Designing an antibody against a molybdopterin synthase sulfur carrier subunit

A protein surface that mixes acidic, basic and nonpolar side chains poses an awkward problem: a binder must cover the greasy parts while compensating the polar groups for the water they lose. Here that surface belonged to the molybdopterin synthase sulfur carrier subunit from Thermoactinomycetaceae, and the binder was an antibody Fv.

Target sequence: MIRILCFAEIGEKLGNSISITAVENMTVSALRRELGRQYPECRELIETCMIAVNQEYAREETIIGTKDEVALIPPISGG

Starting VH and VL: VH: QVQLVQSGGGLVKPGGSLRLSCAASGFTLSSYTMSWIRQAPGKGLEWVSDIEGFGGRPEYADFVKGRLTISRDNVKNSMYLHMNSLRVEDTAVYYCARITAYTSVWGQGTLVTVSA VL: EIVMTQSPGTLSLSPGETATLSCRASQMVNEYNLAWYQQRRGQAPRLLIYGASDLDTDTPDRFRGSGSGTDFILTISRLEPEDFAVYYCQYSYDGRRTFGQGTKLEIK

Modelled complex:
């Protein structure tokens, strides 16, 4: 399982901490796709979120494991 | 609705410069990774450059380093490809695109012709 | 440097037939970074398949992506006239993208 911290608006919709099943070679892009599958009403918001892995913003091809800290950070409007 | 509209192509001599424009509507361009992809006449697709959402870090194909520069204007919700020191082999249709985990949105393409 | 090589260069078939298009990577790659694009004559490309096998929202279910490692396959069952187009595989790595040279699917 990969634990994901969800902030601000995305936390309100998904919960502040959620988990997804880890797969071999899972990338940030694969994580987004799985979240969009599980939360289809939030696909647009998930697409716009920055994803941090171990407190650094990550590229779409970055590989994520079960020991990594993952965060979804939506765009700030008015921030 | 989500749309990308391109402008700014044309004919230029070798060594010349152009700026290509890509205007987004229906979404906030700065929240996404945006791409430039080109296609020489009768040839396949070739990646030119990406600019990341947030942070705005650009990446370039090896062949364009130093000559082509991607940038973004958040006020105009637009991105640009600044082209300098153009060569005949840069002749192509240039597409801007938003490619996400789920979908893609493409501009209509802009022809750049570099000819003596 | 990772090179994506597509085969065949051109595939000639009739509507209703099944097309099989190959994309081979020069080394082992992560299938989640592999995509397929379609480009019809005179149009911009469009994403068909991402993560080697996941269909884009607008992609008909007669399209199927498969493969891992170095070998990836796009299968198009029950070919429709609009499916006769050029197909590109694309791999993403290190903030870069690389396309295969394309396979032209043409009507026999």
């Amino acid at each position: 399982m990969i634990r994901i911290l969800c902030f601000a608006e995305i936390g309100e919709k998904l919960g502040n901490s959620i988990s997804i099943t880890a797969v071999e070679n899972m990338t940030v892009s694969a994580l987004r796709r799985e979240l969009g599958r599980q939360y289809p009403e939030c696909r647009e918001l998930i697409e716009t979120c920055m994803i941090a892995v171990n407190q650094e913003y990550a590229r779409e091809e970055t590989i994520i494991g079960t020991k990594d800290e993952v965060a979804l950070i939506p765009p700030i409007s008015g921030g | 609705q989500v749309q990308l509209v391109q402008s700014g192509g044309g004919l230029v001599k070798p060594g010349g410069s152009l700026r290509l424009s890509c205007a987004a509507s229906g979404f906030t361009l700065s929240s996404y990774t945006m791409s430039w992809i080109r296609q020489a006449p009768g040839k396949g697709l070739e990646w030119v450059s990406d600019i990341e959402g947030f942070g705005g870090r650009p990446e370039y194909a090896d062949f364009v380093k130093g000559r082509l520069t991607i940038s973004r204007d958040n006020v105009k919700n637009s991105m640009y490809l600044h082209m300098n020191s153009l060569r005949v082999e840069d002749t192509a249709v240039y597409y801007c695109a938003r490619i996400t985990a789920y979908t893609s949105v493409w501009g209509q393409g802009t022809l750049v012709t570099v000819s003596a | 440097e990772i090179v994506m090589t597509q085969s065949p260069g051109t595939l000639s078939l009739s509507p209703g037939e099944t097309a099989t298009l190959s994309c081979r990577a020069s080394q082992m790659v992560n299938e989640y970074n592999l995509a397929w694009y379609q480009q019809r004559r005179g149009q911009a490309p469009r994403l068909l398949i991402y993560g080697a096998s996941d269909l884009d929202t607008d992609t008909p279910d007669r399209f199927r992506g498969s493969g891992s490692g170095t070998d990836f396959i796009l299968t198009i069952s029950r070919l429709e006239p609009e499916d006769f187009a050029v197909y590109y595989c694309q791999y993403s790595y290190d903030g870069r993208r690389t396309f295969g040279q394309g396979t032209k699917l043409e009507i026999k």

Numbering runs sequentially along each chain, and binder residues are marked VH or VL. All structures and effects on binding were computational predictions, not measurements.

1. The first design changed F to R at position 54 of VH, in CDR-H2. My guess from the prediction was that this weakened binding. An aromatic ring became a flexible cation, but neither antibody could be placed reliably on the target, so contacts offered no explanation. The starting sequence remained the baseline.

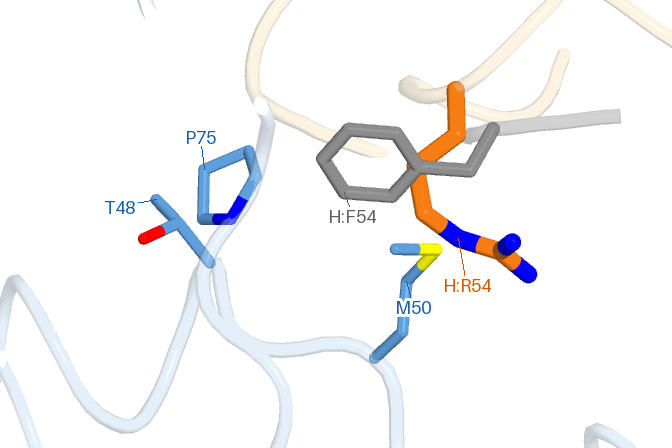
F to R at VH position 54 with target T48, M50 and P75, showing the old side chain in gray, the new in orange and the target's residues in blue. Dashes in these pictures mark polar contacts in a single prediction; the text follows the consensus of the predictions, so the two can differ.

2. After A to S at position 101 of VH, in CDR-H3, predicted affinity rose above the baseline. The complex now had a credible arrangement: VH S101 lay against target R33 and hydrogen-bonded to target E47 through both backbone and side chain. A small hydroxyl donor suits a carboxylate and may have anchored the loop. The change was kept.

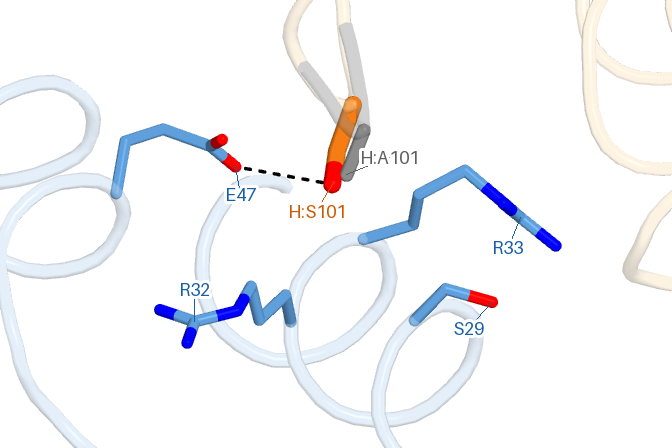
A to S at VH position 101, with target S29, R32, R33 and E47.

3. Next came S to L at position 31 of VH, in CDR-H1. The computed verdict was an improved binder. Serine had touched only target T48, whereas leucine also reached target P75. The added nonpolar contact plausibly outweighed the loss of contact between VH F54 and target T48. Leucine joined the baseline.

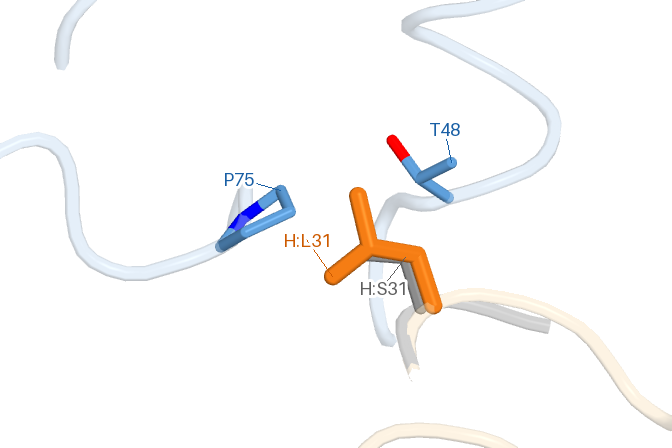
S to L at VH position 31, with target T48 and P75.

4. With L to N at position 31 and R to E at position 57, both in VH, modelled binding weakened. Asparagine still met target T48 and P75, though an amide suits a proline ring less well. VH R57 had sat near the like-charged target R59, while glutamate found no lasting partner. Either change could have been responsible, and both were dropped.

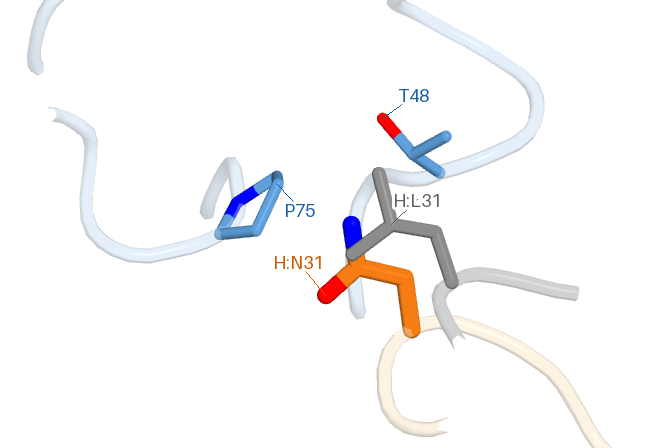
L to N at VH position 31, with target T48 and P75.

5. For Y to F at position 32 of VL, in CDR-L1, the prediction was stronger binding. Both rings rested against target V23, N25, M26, T27 and A30, but phenylalanine added a hydrogen bond from its backbone to target R33. Shedding the hydroxyl perhaps let the ring settle more comfortably. This became the baseline.

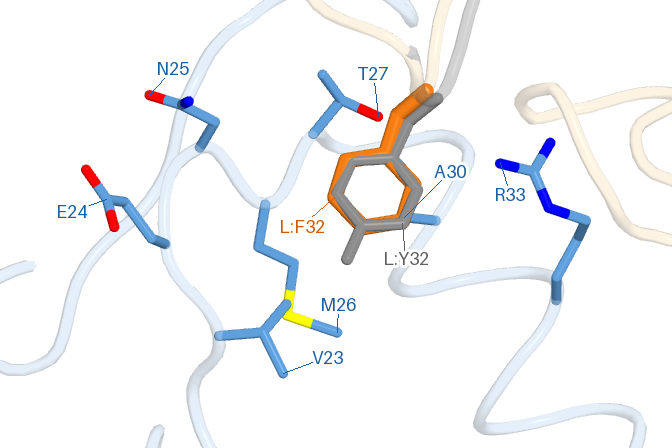
Y to F at VL position 32, with target V23 through T27, A30 and R33.

6. Combining F to R at position 54 with G to I at position 55, both in VH, lifted predicted affinity above the baseline. Phenylalanine had covered target T48, C49, M50 and P75. Arginine retained M50 and P75 and hydrogen-bonded to the target backbone at I73 and P74. Isoleucine reached target M50 and Y57, where glycine had made no stable contact. A salt bridge between VH E52 and target R59 was lost. Both changes were kept, with credit unresolved, because arginine alone had been tested only on a different baseline.

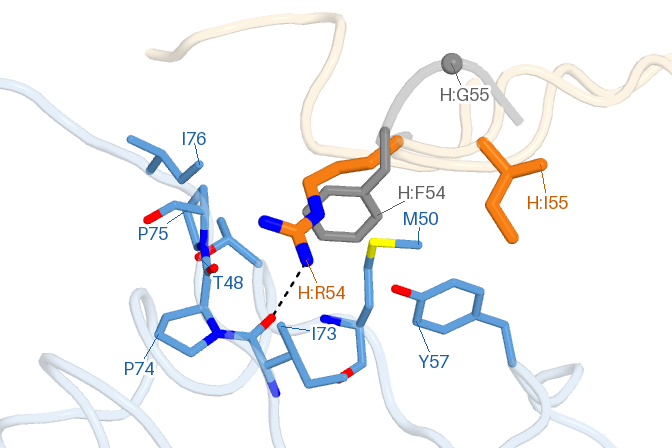
F to R at VH position 54 and G to I at VH position 55, with target T48, M50, Y57 and I73 through I76.

7. The next change was F to H at position 32 of VL. The computed verdict was an equivalent binder. Histidine gave up target V23 and M26 but kept N25, T27 and A30. It hydrogen-bonded to the backbone of target E24 and, through its own backbone, to target R33. Polar gains seemingly balanced nonpolar losses, and phenylalanine stayed.

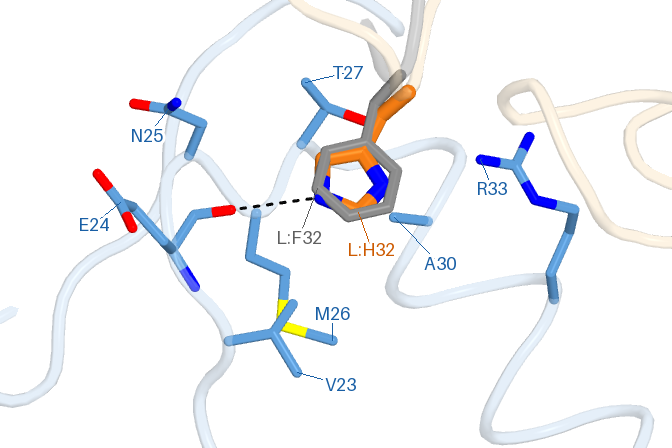
F to H at VL position 32, with target V23 through T27, A30 and R33.

8. With Y to D at position 102 of VH, predicted binding held steady. Tyrosine had leaned on target R43 and E47. Aspartate touched target R33 and formed a salt bridge with R43, but lay near the negative E47. VH S101 gained contact with target S29 and R32, while VL D54 lost its salt bridge to target R33. These effects apparently cancelled, and the baseline stood.

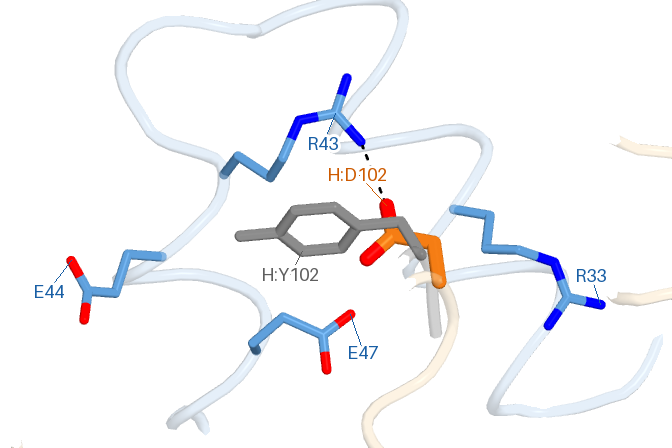
Y to D at VH position 102, with target R33, R43, E44 and E47.

9. This design paired N to E at position 33 with D to A at position 56, both in VL. My guess from the prediction was that binding strengthened. Asparagine had touched only target E61. Glutamate kept that contact despite the like charge and hydrogen-bonded to target T27 and S29, whose hydroxyls suit a carboxylate. VL position 56 had no consistent contact before or after, though its contribution was not isolated. VH Y102 shifted from target E47 to R33, hydrogen-bonding to its backbone, while VL F32 lost target T27 and VL D54 lost its salt bridge to target R33. Both changes were carried forward.

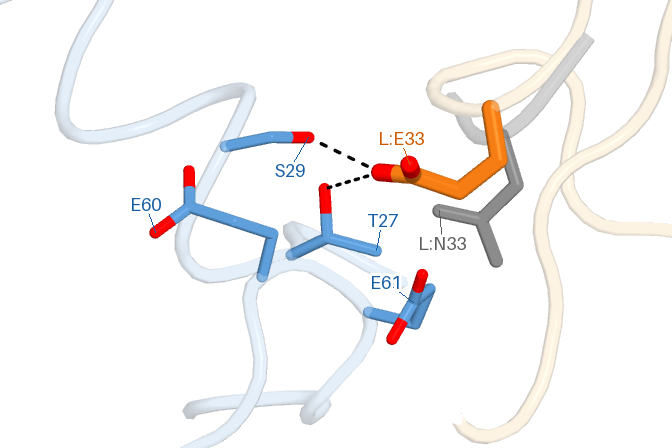
N to E at VL position 33, with target T27, S29, E60 and E61.

10. After R to Y at position 54 of VH and F to D at position 32 of VL, predicted affinity sank far below the baseline. No dependable arrangement of the complex remained. Arginine had bonded to the target backbone at T48, I73 and P74, and phenylalanine had covered the patch around target V23 and M26. Removing both probably cost too much, although their shares could not be separated. Neither change was kept.

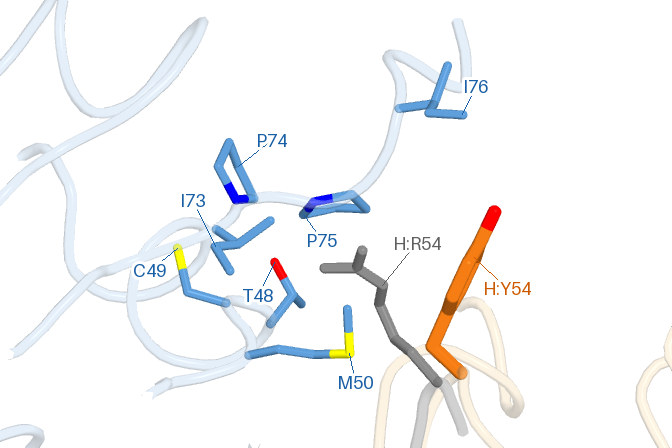
R to Y at VH position 54, overlaid on the earlier design's pose, with target T48 through M50 and I73 through I76.

11. Next came Y to H at position 32 of VH with G to E at position 51 of VL. The computed verdict was an equivalent binder. Glycine had only grazed target R33, whereas glutamate touched target A30 and formed salt bridges with R33 and R37. However, histidine scarcely reached target E47 and T48, where tyrosine had rested, and VL F32 lost its backbone bond to target R33. Gains may have offset losses, and the baseline was retained.

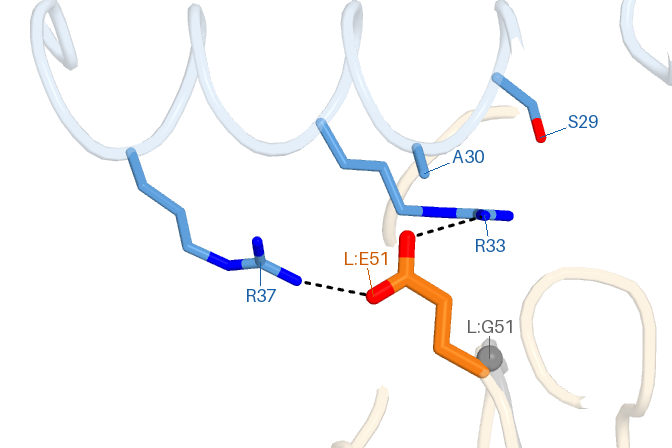
G to E at VL position 51, with target S29, A30, R33 and R37.

12. With S to Y at position 101 of VH, modelled binding weakened sharply. Tyrosine lay against target R32 and R33 but forfeited serine's hydrogen bonds to target R33 and E47. VH Y102 and VL F32 also lost their bonds to target R33, although VL D54 regained its salt bridge there. The ring was probably too bulky for this polar network, and serine stayed.

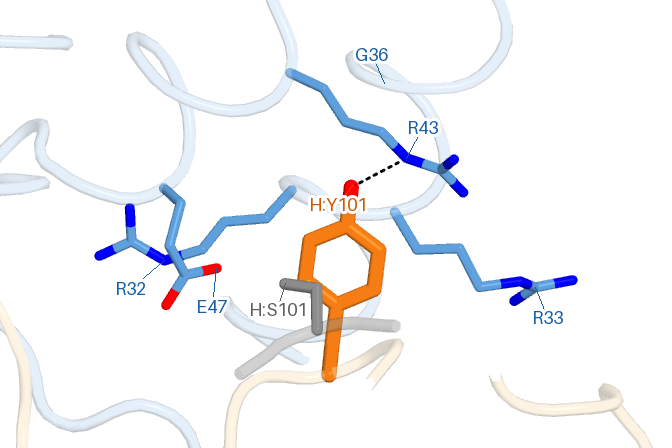
S to Y at VH position 101, with target R32, R33, G36, R43 and E47.

13. For Y to N at position 32 with S to E at position 101, both in VH, the prediction was much weaker binding. Asparagine lost tyrosine's hold on target E47 and T48. Glutamate traded serine's hydrogen bonds for contact with target S29 and R32, close to the negative E60, and VH R54 lost its bond to target P74. Lost contacts and repulsion could both have contributed. The pair was discarded.

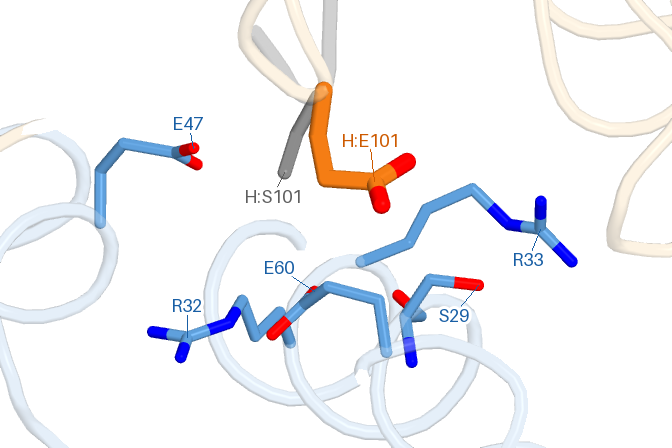
S to E at VH position 101, with target S29, R32, R33, E47 and E60.

14. After Y to R at position 32 of VH, predicted affinity fell below the baseline. Arginine kept target E47, lost T48 and formed a salt bridge with E44. VH Y102 moved from target R33 to E44 and E47, and VH S101 lost its backbone bond to target E47. The new ion pair apparently did not repay the disturbance to CDR-H3, so tyrosine remained.

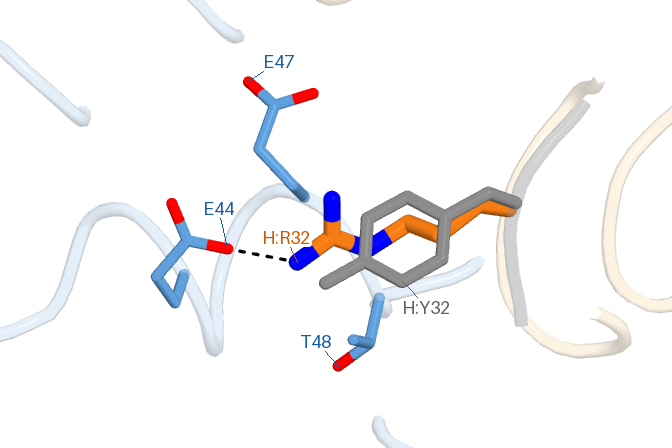
Y to R at VH position 32, with target E44, E47 and T48.

15. This design changed Y to L at position 93 of VL, in CDR-L3. The computed verdict was an equivalent binder. Both side chains merely brushed target E61, suggesting that this position contributed little. The baseline was unchanged.

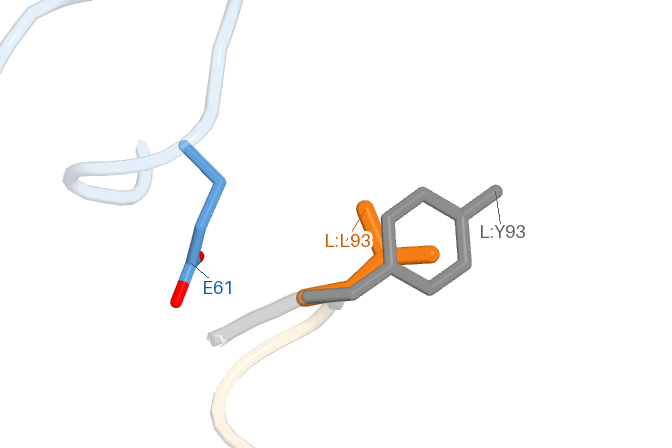
Y to L at VL position 93, with target E61.

Design 9 was the best overall, with a confidently modelled interface and far better predicted binding than the start. It carried VH L31, R54, I55 and S101, and VL F32, E33 and A56.

Final VH and VL: VH: QVQLVQSGGGLVKPGGSLRLSCAASGFTLSLYTMSWIRQAPGKGLEWVSDIEGRIGRPEYADFVKGRLTISRDNVKNSMYLHMNSLRVEDTAVYYCARITSYTSVWGQGTLVTVSA VL: EIVMTQSPGTLSLSPGETATLSCRASQMVNEFELAWYQQRRGQAPRLLIYGASDLATDTPDRFRGSGSGTDFILTISRLEPEDFAVYYCQYSYDGRRTFGQGTKLEIK

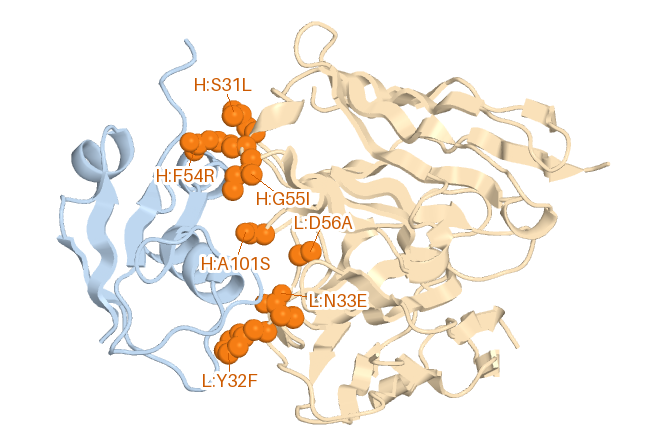
The whole final complex, with the target in pale blue, the binder in pale orange and side chains that differ from the start as orange spheres.

The predictions favored a small hydrogen-bonding residue at VH 101, facing target R33 and E47, with tyrosine at VH 32 against target E47 and T48. Around target M50 and P75, they favored aliphatic side chains at VH 31 and 55, the latter paired with an arginine at VH 54 that bonded to the target backbone. In VL, they favored phenylalanine or histidine at position 32 and, in company with A56, glutamate at position 33 beside target T27 and S29. They argued against bulk at VH 101 and arginine at VH 32 and, from paired changes only, against acids at VH 101 or VL 32. New salt bridges brought no predicted gain when existing contacts were lost along the way.